Interviewer: The target is coenzyme PQQ synthesis protein D (PqqD).

Its sequence is: MNTYYIRKNNCETVEIDDQLMIVNSDNFTVTNLNGAGGKCWALLEKRQSADTLVKNLLGSGDNAADGQQTNFARLQADVEAFLSQMAAYGLIEHAG

The starting binder is: QSIFEFKNGQGTYRLYEDLDIIRKYNLDSVIVPVAPGIVLEIKLEEIDGKPILVETIHAIDKKGRKKKFTFKFDVTEYLENQ

The predicted pose of the binder on its target:
């Protein structure tokens, strides 16, 4: 089952070097994202699932070798945790 | 930075905890270092008769340029619901 998410329209962002800071005015939080999290945040301007985010982070990785299969599972778990956290902090919402 | 991991999933800082500290100890502000070169300054001010939590992000980028961003939050409901 693919759950899709999209950025909520409730925050402002500040970019400082490779750090993205997201200020949520609804719950008064500041969330600091690194490069991978910032890339996912940019992609979430449009509806995304964990699967679509993983594919974007890896590019067209259809030629993955066995070592990359292990990395896919780890990355997918990290992306799922990221989406869960972002939803819990009210930064993204279910889309669809 | 590995493309396979979200490093330093980073922090989500709940400004209410710093507000509680400011009120408990009657402070002017609280300063929170959150990353190299990035500091949050949190104050409680009265603006137009309302309690406003003022957060300022003070940053120095990798080129040494100073940046400052200020955000204001009406915390009336938070204070009434404690």
């Amino acid at each position: 089952m693919n759950t899709y998410y999209i950025r909520k329209n409730n925050c402002e962002t500040v970019e400082i070097d490779d750090q993205l800071m997201i200020v949520n005015s609804d719950n008064f939080t500041v969330t600091n994202l690194n490069g991978a999290g910032g890339k996912c945040w940019a992609l979430l301007e449009k509806r995304q699932s964990a699967d679509t985010l993983v594919k974007n982070l890896l590019g067209s990785g259809d030629n993955a070798a066995d070592g990359q299969q292990t990395n896919f599972a780890r990355l997918q778990a990290d992306v799922e945790a990221f989406l869960s956290q972002m939803a819990a902090y009210g930064l993204i919402e279910h889309a669809g | 930075q590995s493309i396979f991991e979200f490093k330093n999933g980073q922090g989500t800082y709940r400004l209410y905890e710093d507000l509680d500290i400011i009120r408990k100890y009657n402070l002017d502000s609280v300063i929170v270092p959150v990353a190299p070169g990035i500091v949050l300054e949190i104050k409680l001010e009265e603006i137009d008769g309302k309690p406003i939590l003022v957060e300022t992000i003070h940053a120095i980028d990798k080129k040494g340029r100073k940046k400052k961003f200020t955000f204001k939050f009406d915390v009336t409901e938070y204070l009434e619901n404690q």

Designer: All the structures and binding effects discussed here are predicted by computation, and none is measured in a laboratory.

Interviewer: The first design changes E to L at position 55 of the binder. What happens?

Designer: It is predicted to boost binding and becomes the baseline. On the binder's fourth strand, E55 only grazes target V23 and V30, whereas leucine settles against V23. These nonpolar valines probably suit a hydrocarbon neighbor better than a charged one. Elsewhere, binder L15 gains contact with target V30, and binder I3 gains a backbone hydrogen bond to target D78.

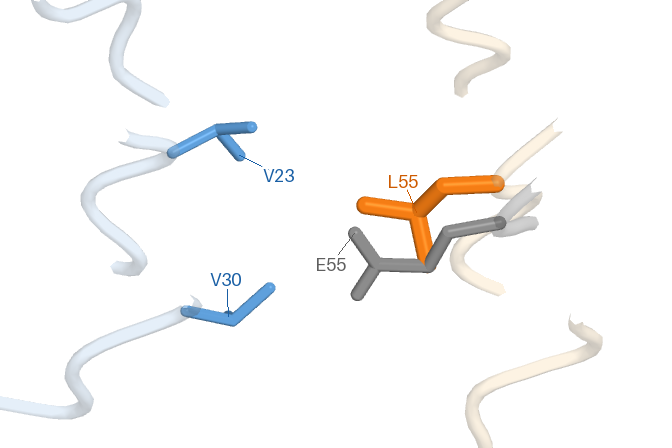
E to L at position 55, with the old side chain gray, the new one orange, and target V23 and V30 blue. The close-ups each come from a single predicted structure, whose polar contacts are dashed; the text goes by what most predictions agree on, which may be fewer bonds.

Interviewer: What about S to K at position 29?

Designer: Predicted binding is about the same, so the baseline stays. Neither side chain makes lasting contact with the target from this loop, so the added charge has no obvious partner.

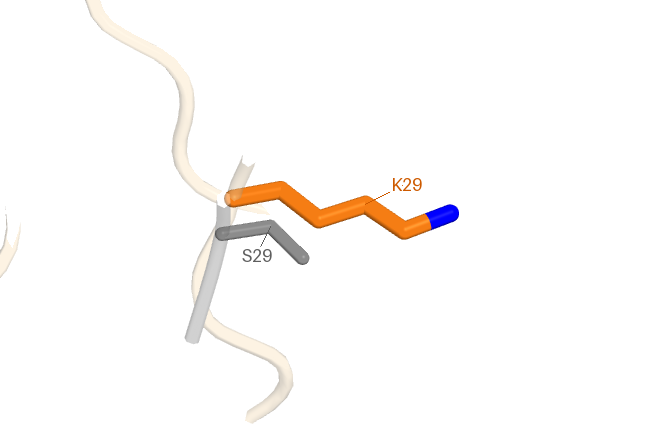
S to K at position 29, with no target residue close enough to draw.

Interviewer: And Q to S at position 10?

Designer: The model finds little difference, and Q10 stays. In the baseline this loop glutamine has no stable hold on the target, and the shorter serine only brushes target N32.

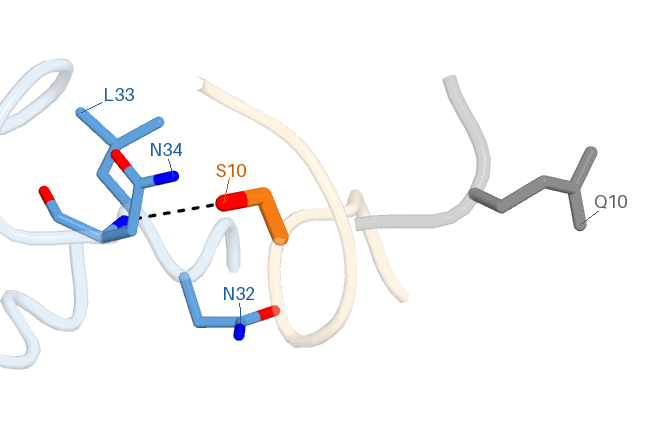
Q to S at position 10 near target N32, L33 and N34, with the old binder laid onto the new pose.

Interviewer: How does V to L at position 39 fare?

Designer: The design is about as likely to bind, by the model, and is set aside. This third-strand position makes no persistent target contact with either valine or the larger leucine.

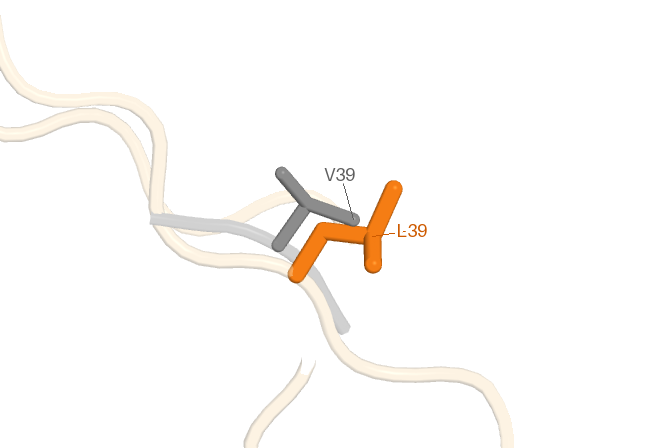
V to L at position 39, with no target residue within drawing range.

Interviewer: What does I to M at position 57 do?

Designer: It leaves predicted binding essentially unchanged, so I57 stays. From the fourth strand, isoleucine lightly touches target V14, M21 and V23, while methionine rests more fully on M21. Both are nonpolar, which may be why this patch accepts either.

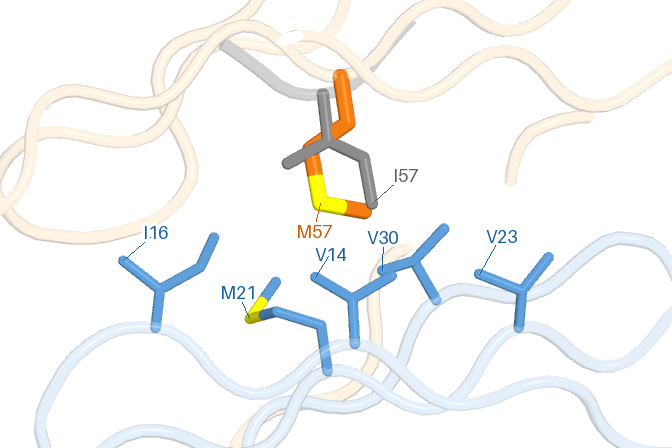
I to M at position 57, with target V14, I16, M21, V23 and V30.

Interviewer: What comes of E to D at position 5?

Designer: This design is more likely to bind, by the model, so D5 joins L55 in the baseline. The loop glutamate only skims target N34, but aspartate lies against it and forms a hydrogen bond. The charge is the same, so the likely advantage is geometric: a chain shorter by one carbon may place the carboxylate better for the asparagine's amide.

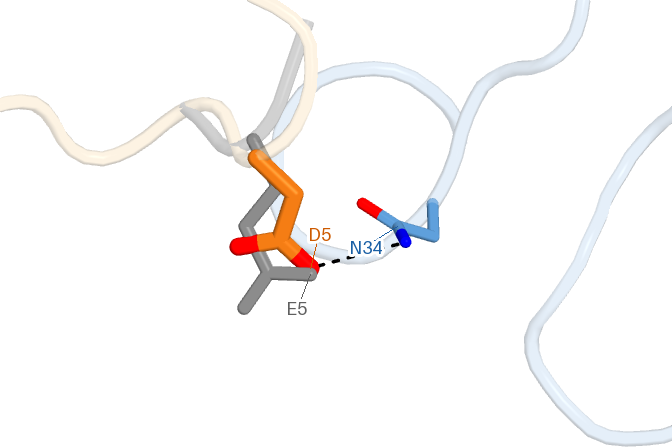
E to D at position 5, beside target N34.

Interviewer: On that baseline, what does Q to S at position 10 give?

Designer: Again there is no clear change in predicted binding, and Q10 stays. Where glutamine has no lasting contact, serine now hydrogen-bonds to the backbone of target N34, and binder G9 and G11 gain backbone hydrogen bonds to target N32. However, binder F4 loses contact with target G37, C40 and D78, so gains and losses may cancel.

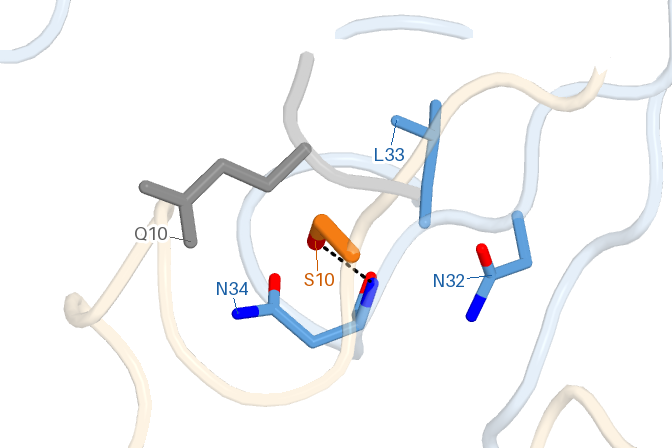
Q to S at position 10 near target N32, L33 and N34, with the old binder superimposed on the new pose.

Interviewer: How about T to E at position 12?

Designer: Modelled binding holds level, and the baseline keeps threonine. Both residues sit against target T29 and Y89 from the binder's first strand. Glutamate gives up the hydrogen bond to target T31, which suggests that bond is dispensable here.

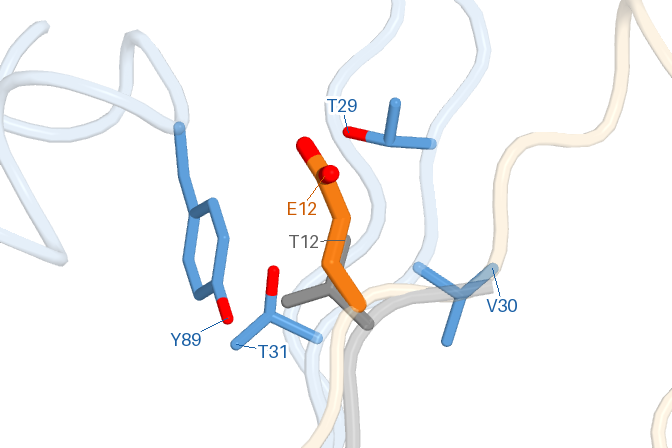
T to E at position 12, with target T29, V30, T31 and Y89.

Interviewer: And Y to W at position 13?

Designer: The prediction hardly moves, so Y13 remains. Either residue pairs its backbone with that of target V30, a strand hydrogen bond that needs no particular side chain. The larger tryptophan also reaches target N32, without evident benefit.

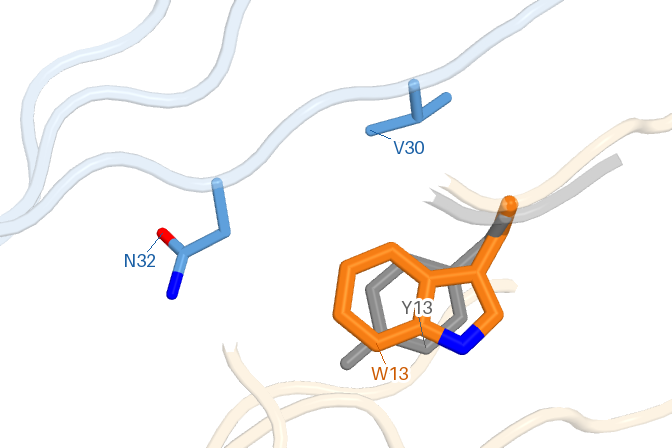
Y to W at position 13, beside target V30 and N32.

Interviewer: What happens with R to Y at position 14?

Designer: The design is neither more nor less likely to bind, by the model, and R14 stays. This first-strand arginine grazes target F28 and T29, while tyrosine makes fuller contact with T29. Binder I3 and F4 also shift their contacts, with no apparent net gain.

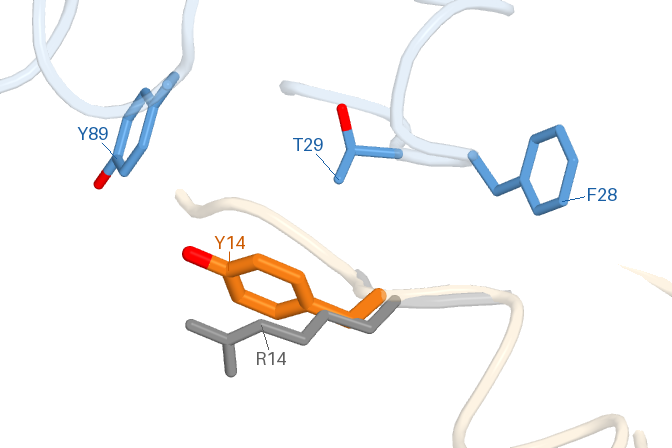
R to Y at position 14, with target F28, T29 and Y89.

Interviewer: What about A to V at position 35?

Designer: That replacement is predicted to boost binding, and it is carried forward with D5 and L55. On the second strand, alanine only brushes target N32, whereas valine leans against target Q19. Its branched side chain plausibly fills space that alanine leaves open, and valine generally suits strands. Binder R14 also gains contact and a hydrogen bond with target Y89, so part of the benefit may be indirect.

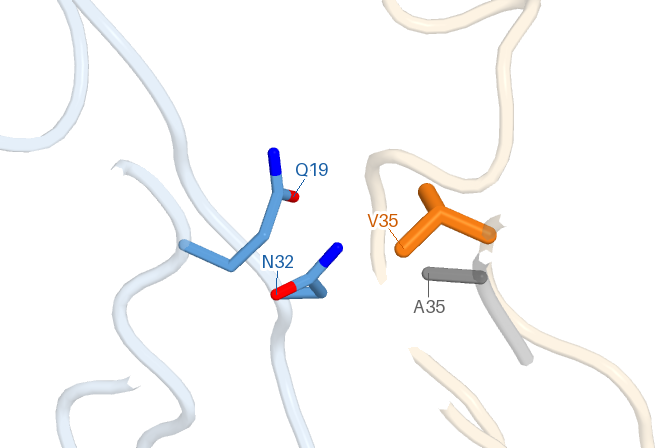
A to V at position 35, with target Q19 and N32.

Interviewer: How does K to N at position 62 compare?

Designer: Predicted binding is comparable, and K62 stays. This loop lysine rests against target D17 and makes a backbone hydrogen bond to it. Asparagine keeps both interactions and adds a hydrogen bond, but gives up a positive charge near that acidic residue.

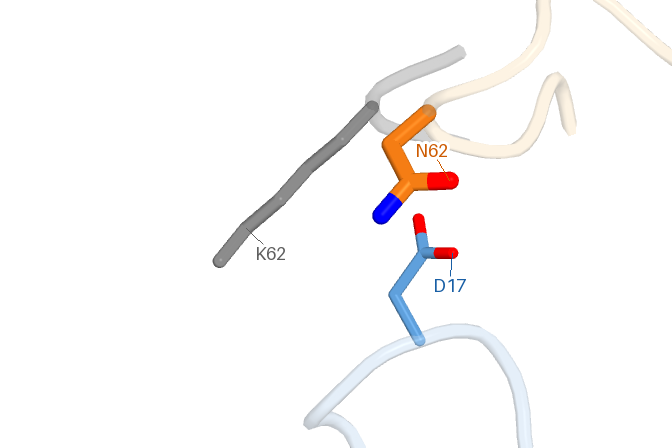
K to N at position 62, beside target D17.

Interviewer: And K to S at position 62?

Designer: It also leaves expected binding where it is, and is not adopted. Serine keeps the backbone bond and adds a hydrogen bond to target D17, though it no longer nestles against it. The backbone bond common to lysine, asparagine and serine may matter more than the side chain.

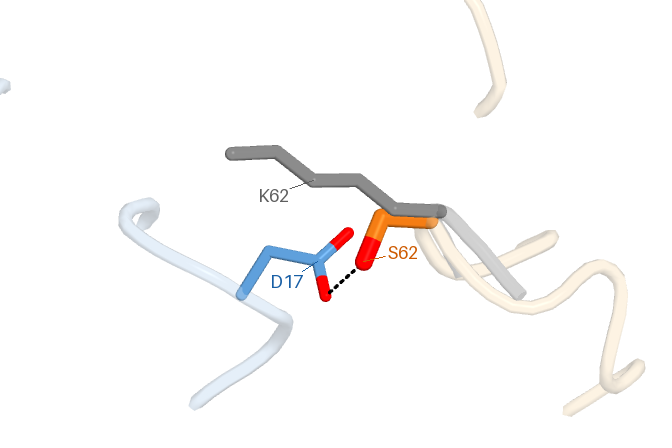
K to S at position 62, beside target D17.

Interviewer: What follows from A to G at position 59?

Designer: The model shows no real change, so alanine remains. Removing this fourth-strand methyl group leaves only a faint touch on target I16. Meanwhile binder K67 meets target I16 and binder I57 meets target V14, which may compensate.

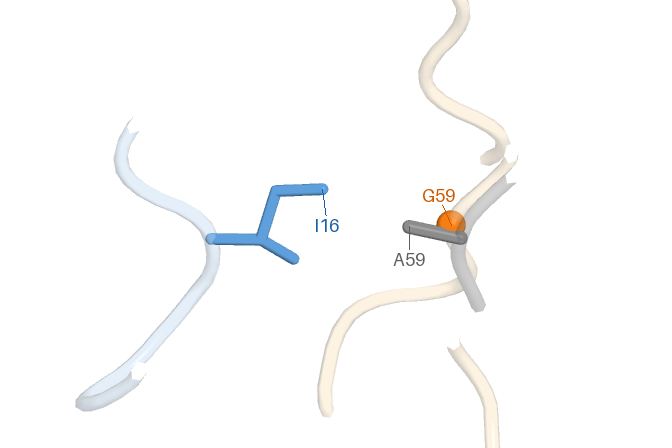
A to G at position 59, beside target I16.

Interviewer: What does I to R at position 60 do?

Designer: Binding is predicted to stay much the same, and the baseline stands. Both residues only skim target D17 from the fourth strand, so arginine apparently forms no useful salt bridge with it.

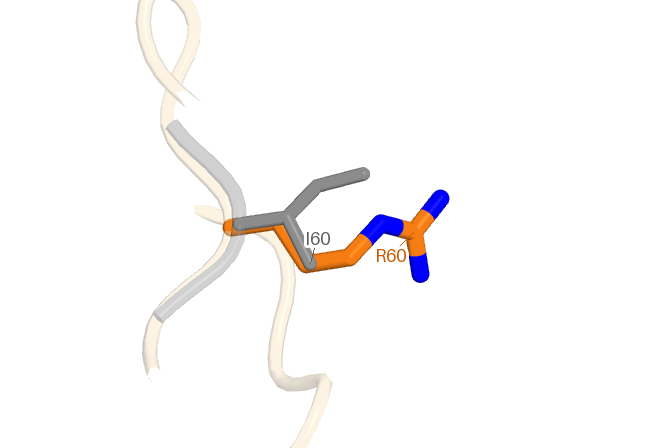
I to R at position 60, with no target residue near enough to show.

Interviewer: How about L to Y at position 15?

Designer: The design is far less likely to bind, by the model, so L15 stays. In the binder's first helix, leucine lies against target F28 and V30 and shares a backbone hydrogen bond with F28. Tyrosine keeps all this and adds target T29. Farther away, binder I3 loses its hold on target A36, L75 and D78, while binder F6 gains contacts. The bulkier, polar-tipped ring may fit poorly and shift the binder, but the contacts alone don't explain so large a drop.

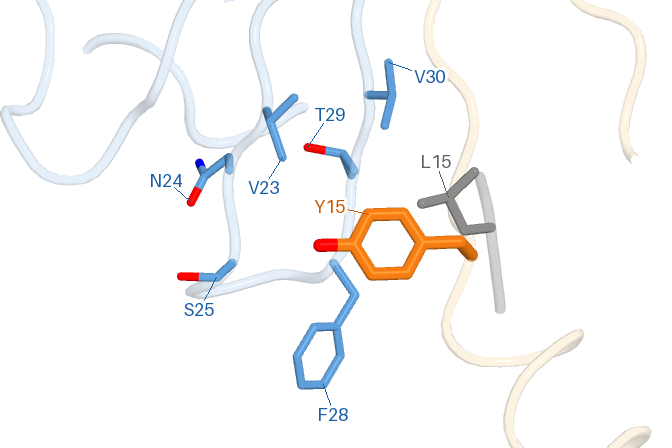
L to Y at position 15, with target V23, N24, S25, F28, T29 and V30.

Interviewer: What comes of I to N at position 3?

Designer: Predicted binding is little changed, and I3 is retained. This loop isoleucine touches target A36, L75 and D78, with a backbone hydrogen bond to D78, while asparagine has no stable contact. Binder F4 loses contacts too, but binder F6 moves against target A36, C40 and D78. The loop seems able to cover this surface in more than one way.

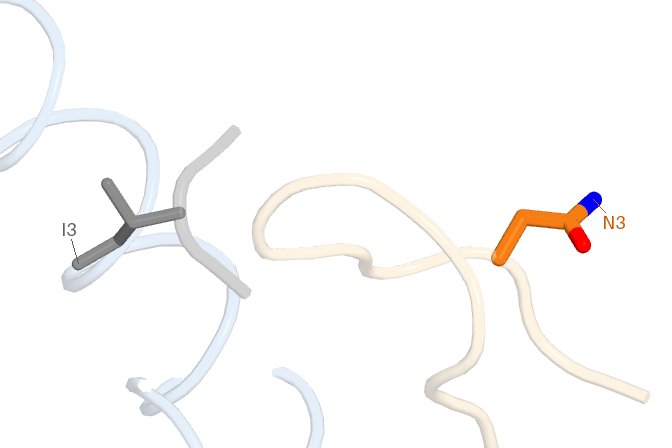
I to N at position 3, with the old binder laid onto the new pose and no target residue close enough to draw.

Interviewer: And I to R at position 57?

Designer: This is predicted to diminish binding greatly, so the baseline keeps I57. Both residues contact target M21, but with arginine, binder V34 loses target M21 and N32, and binder R14 loses its hydrogen bond to target Y89. New contacts, including binder Y16 with target N27 and F28, evidently don't compensate. Since flexible, nonpolar methionine is tolerated here, the likely problem is a large charged group in a hydrophobic patch.

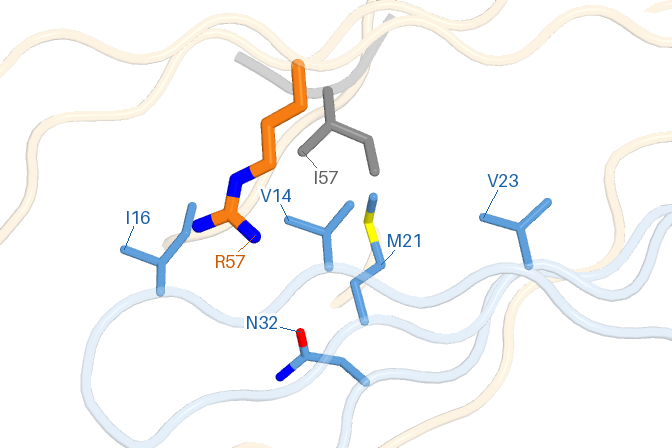
I to R at position 57, with target V14, I16, M21, V23 and N32.

Interviewer: Which design is best overall?

Designer: The one combining E to L at position 55, E to D at position 5 and A to V at position 35. By the model, it is far more likely to bind than the starting binder, and its interface is predicted with confidence.

Its sequence is: QSIFDFKNGQGTYRLYEDLDIIRKYNLDSVIVPVVPGIVLEIKLEEIDGKPILVLTIHAIDKKGRKKKFTFKFDVTEYLENQ

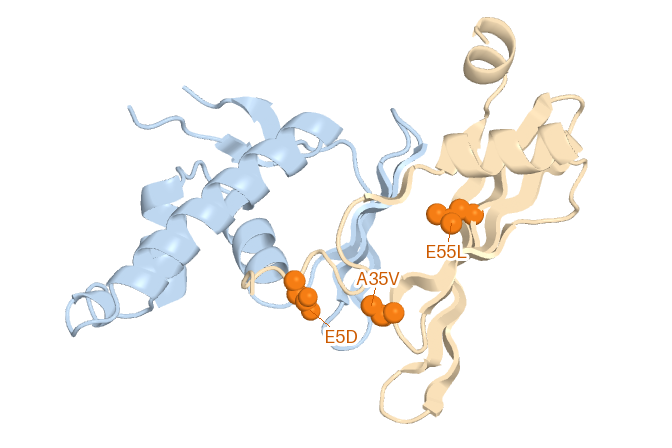
The whole final complex, with the target pale blue, the binder pale orange, and side chains that differ from the start as orange spheres.

Interviewer: What does this target want from a binder?

Designer: The predictions favor nonpolar cover over target V14, I16, M21 and V23, supplied by binder I38, L55, I57, F69 and F71. They also favor valine over alanine at binder position 35, beside target Q19, and a short hydrogen-bond acceptor, aspartate, at binder position 5, beside target N34.

In the modelled complex, binder G11, Y13 and L15 pair their backbones with target N32, V30 and F28. Binder I3, F4 and F6 lay hydrophobic side chains over the target's helices, though I3 is replaceable. Binder positions 10, 12 and 62 accept other polar residues, but an extra hydrogen bond does not by itself promise stronger predicted binding.

The predictions disfavor charge facing the hydrophobic patch, as with glutamate at binder position 55 or arginine at 57, and tyrosine at binder position 15. At those sites they favor a medium-sized, nonpolar side chain.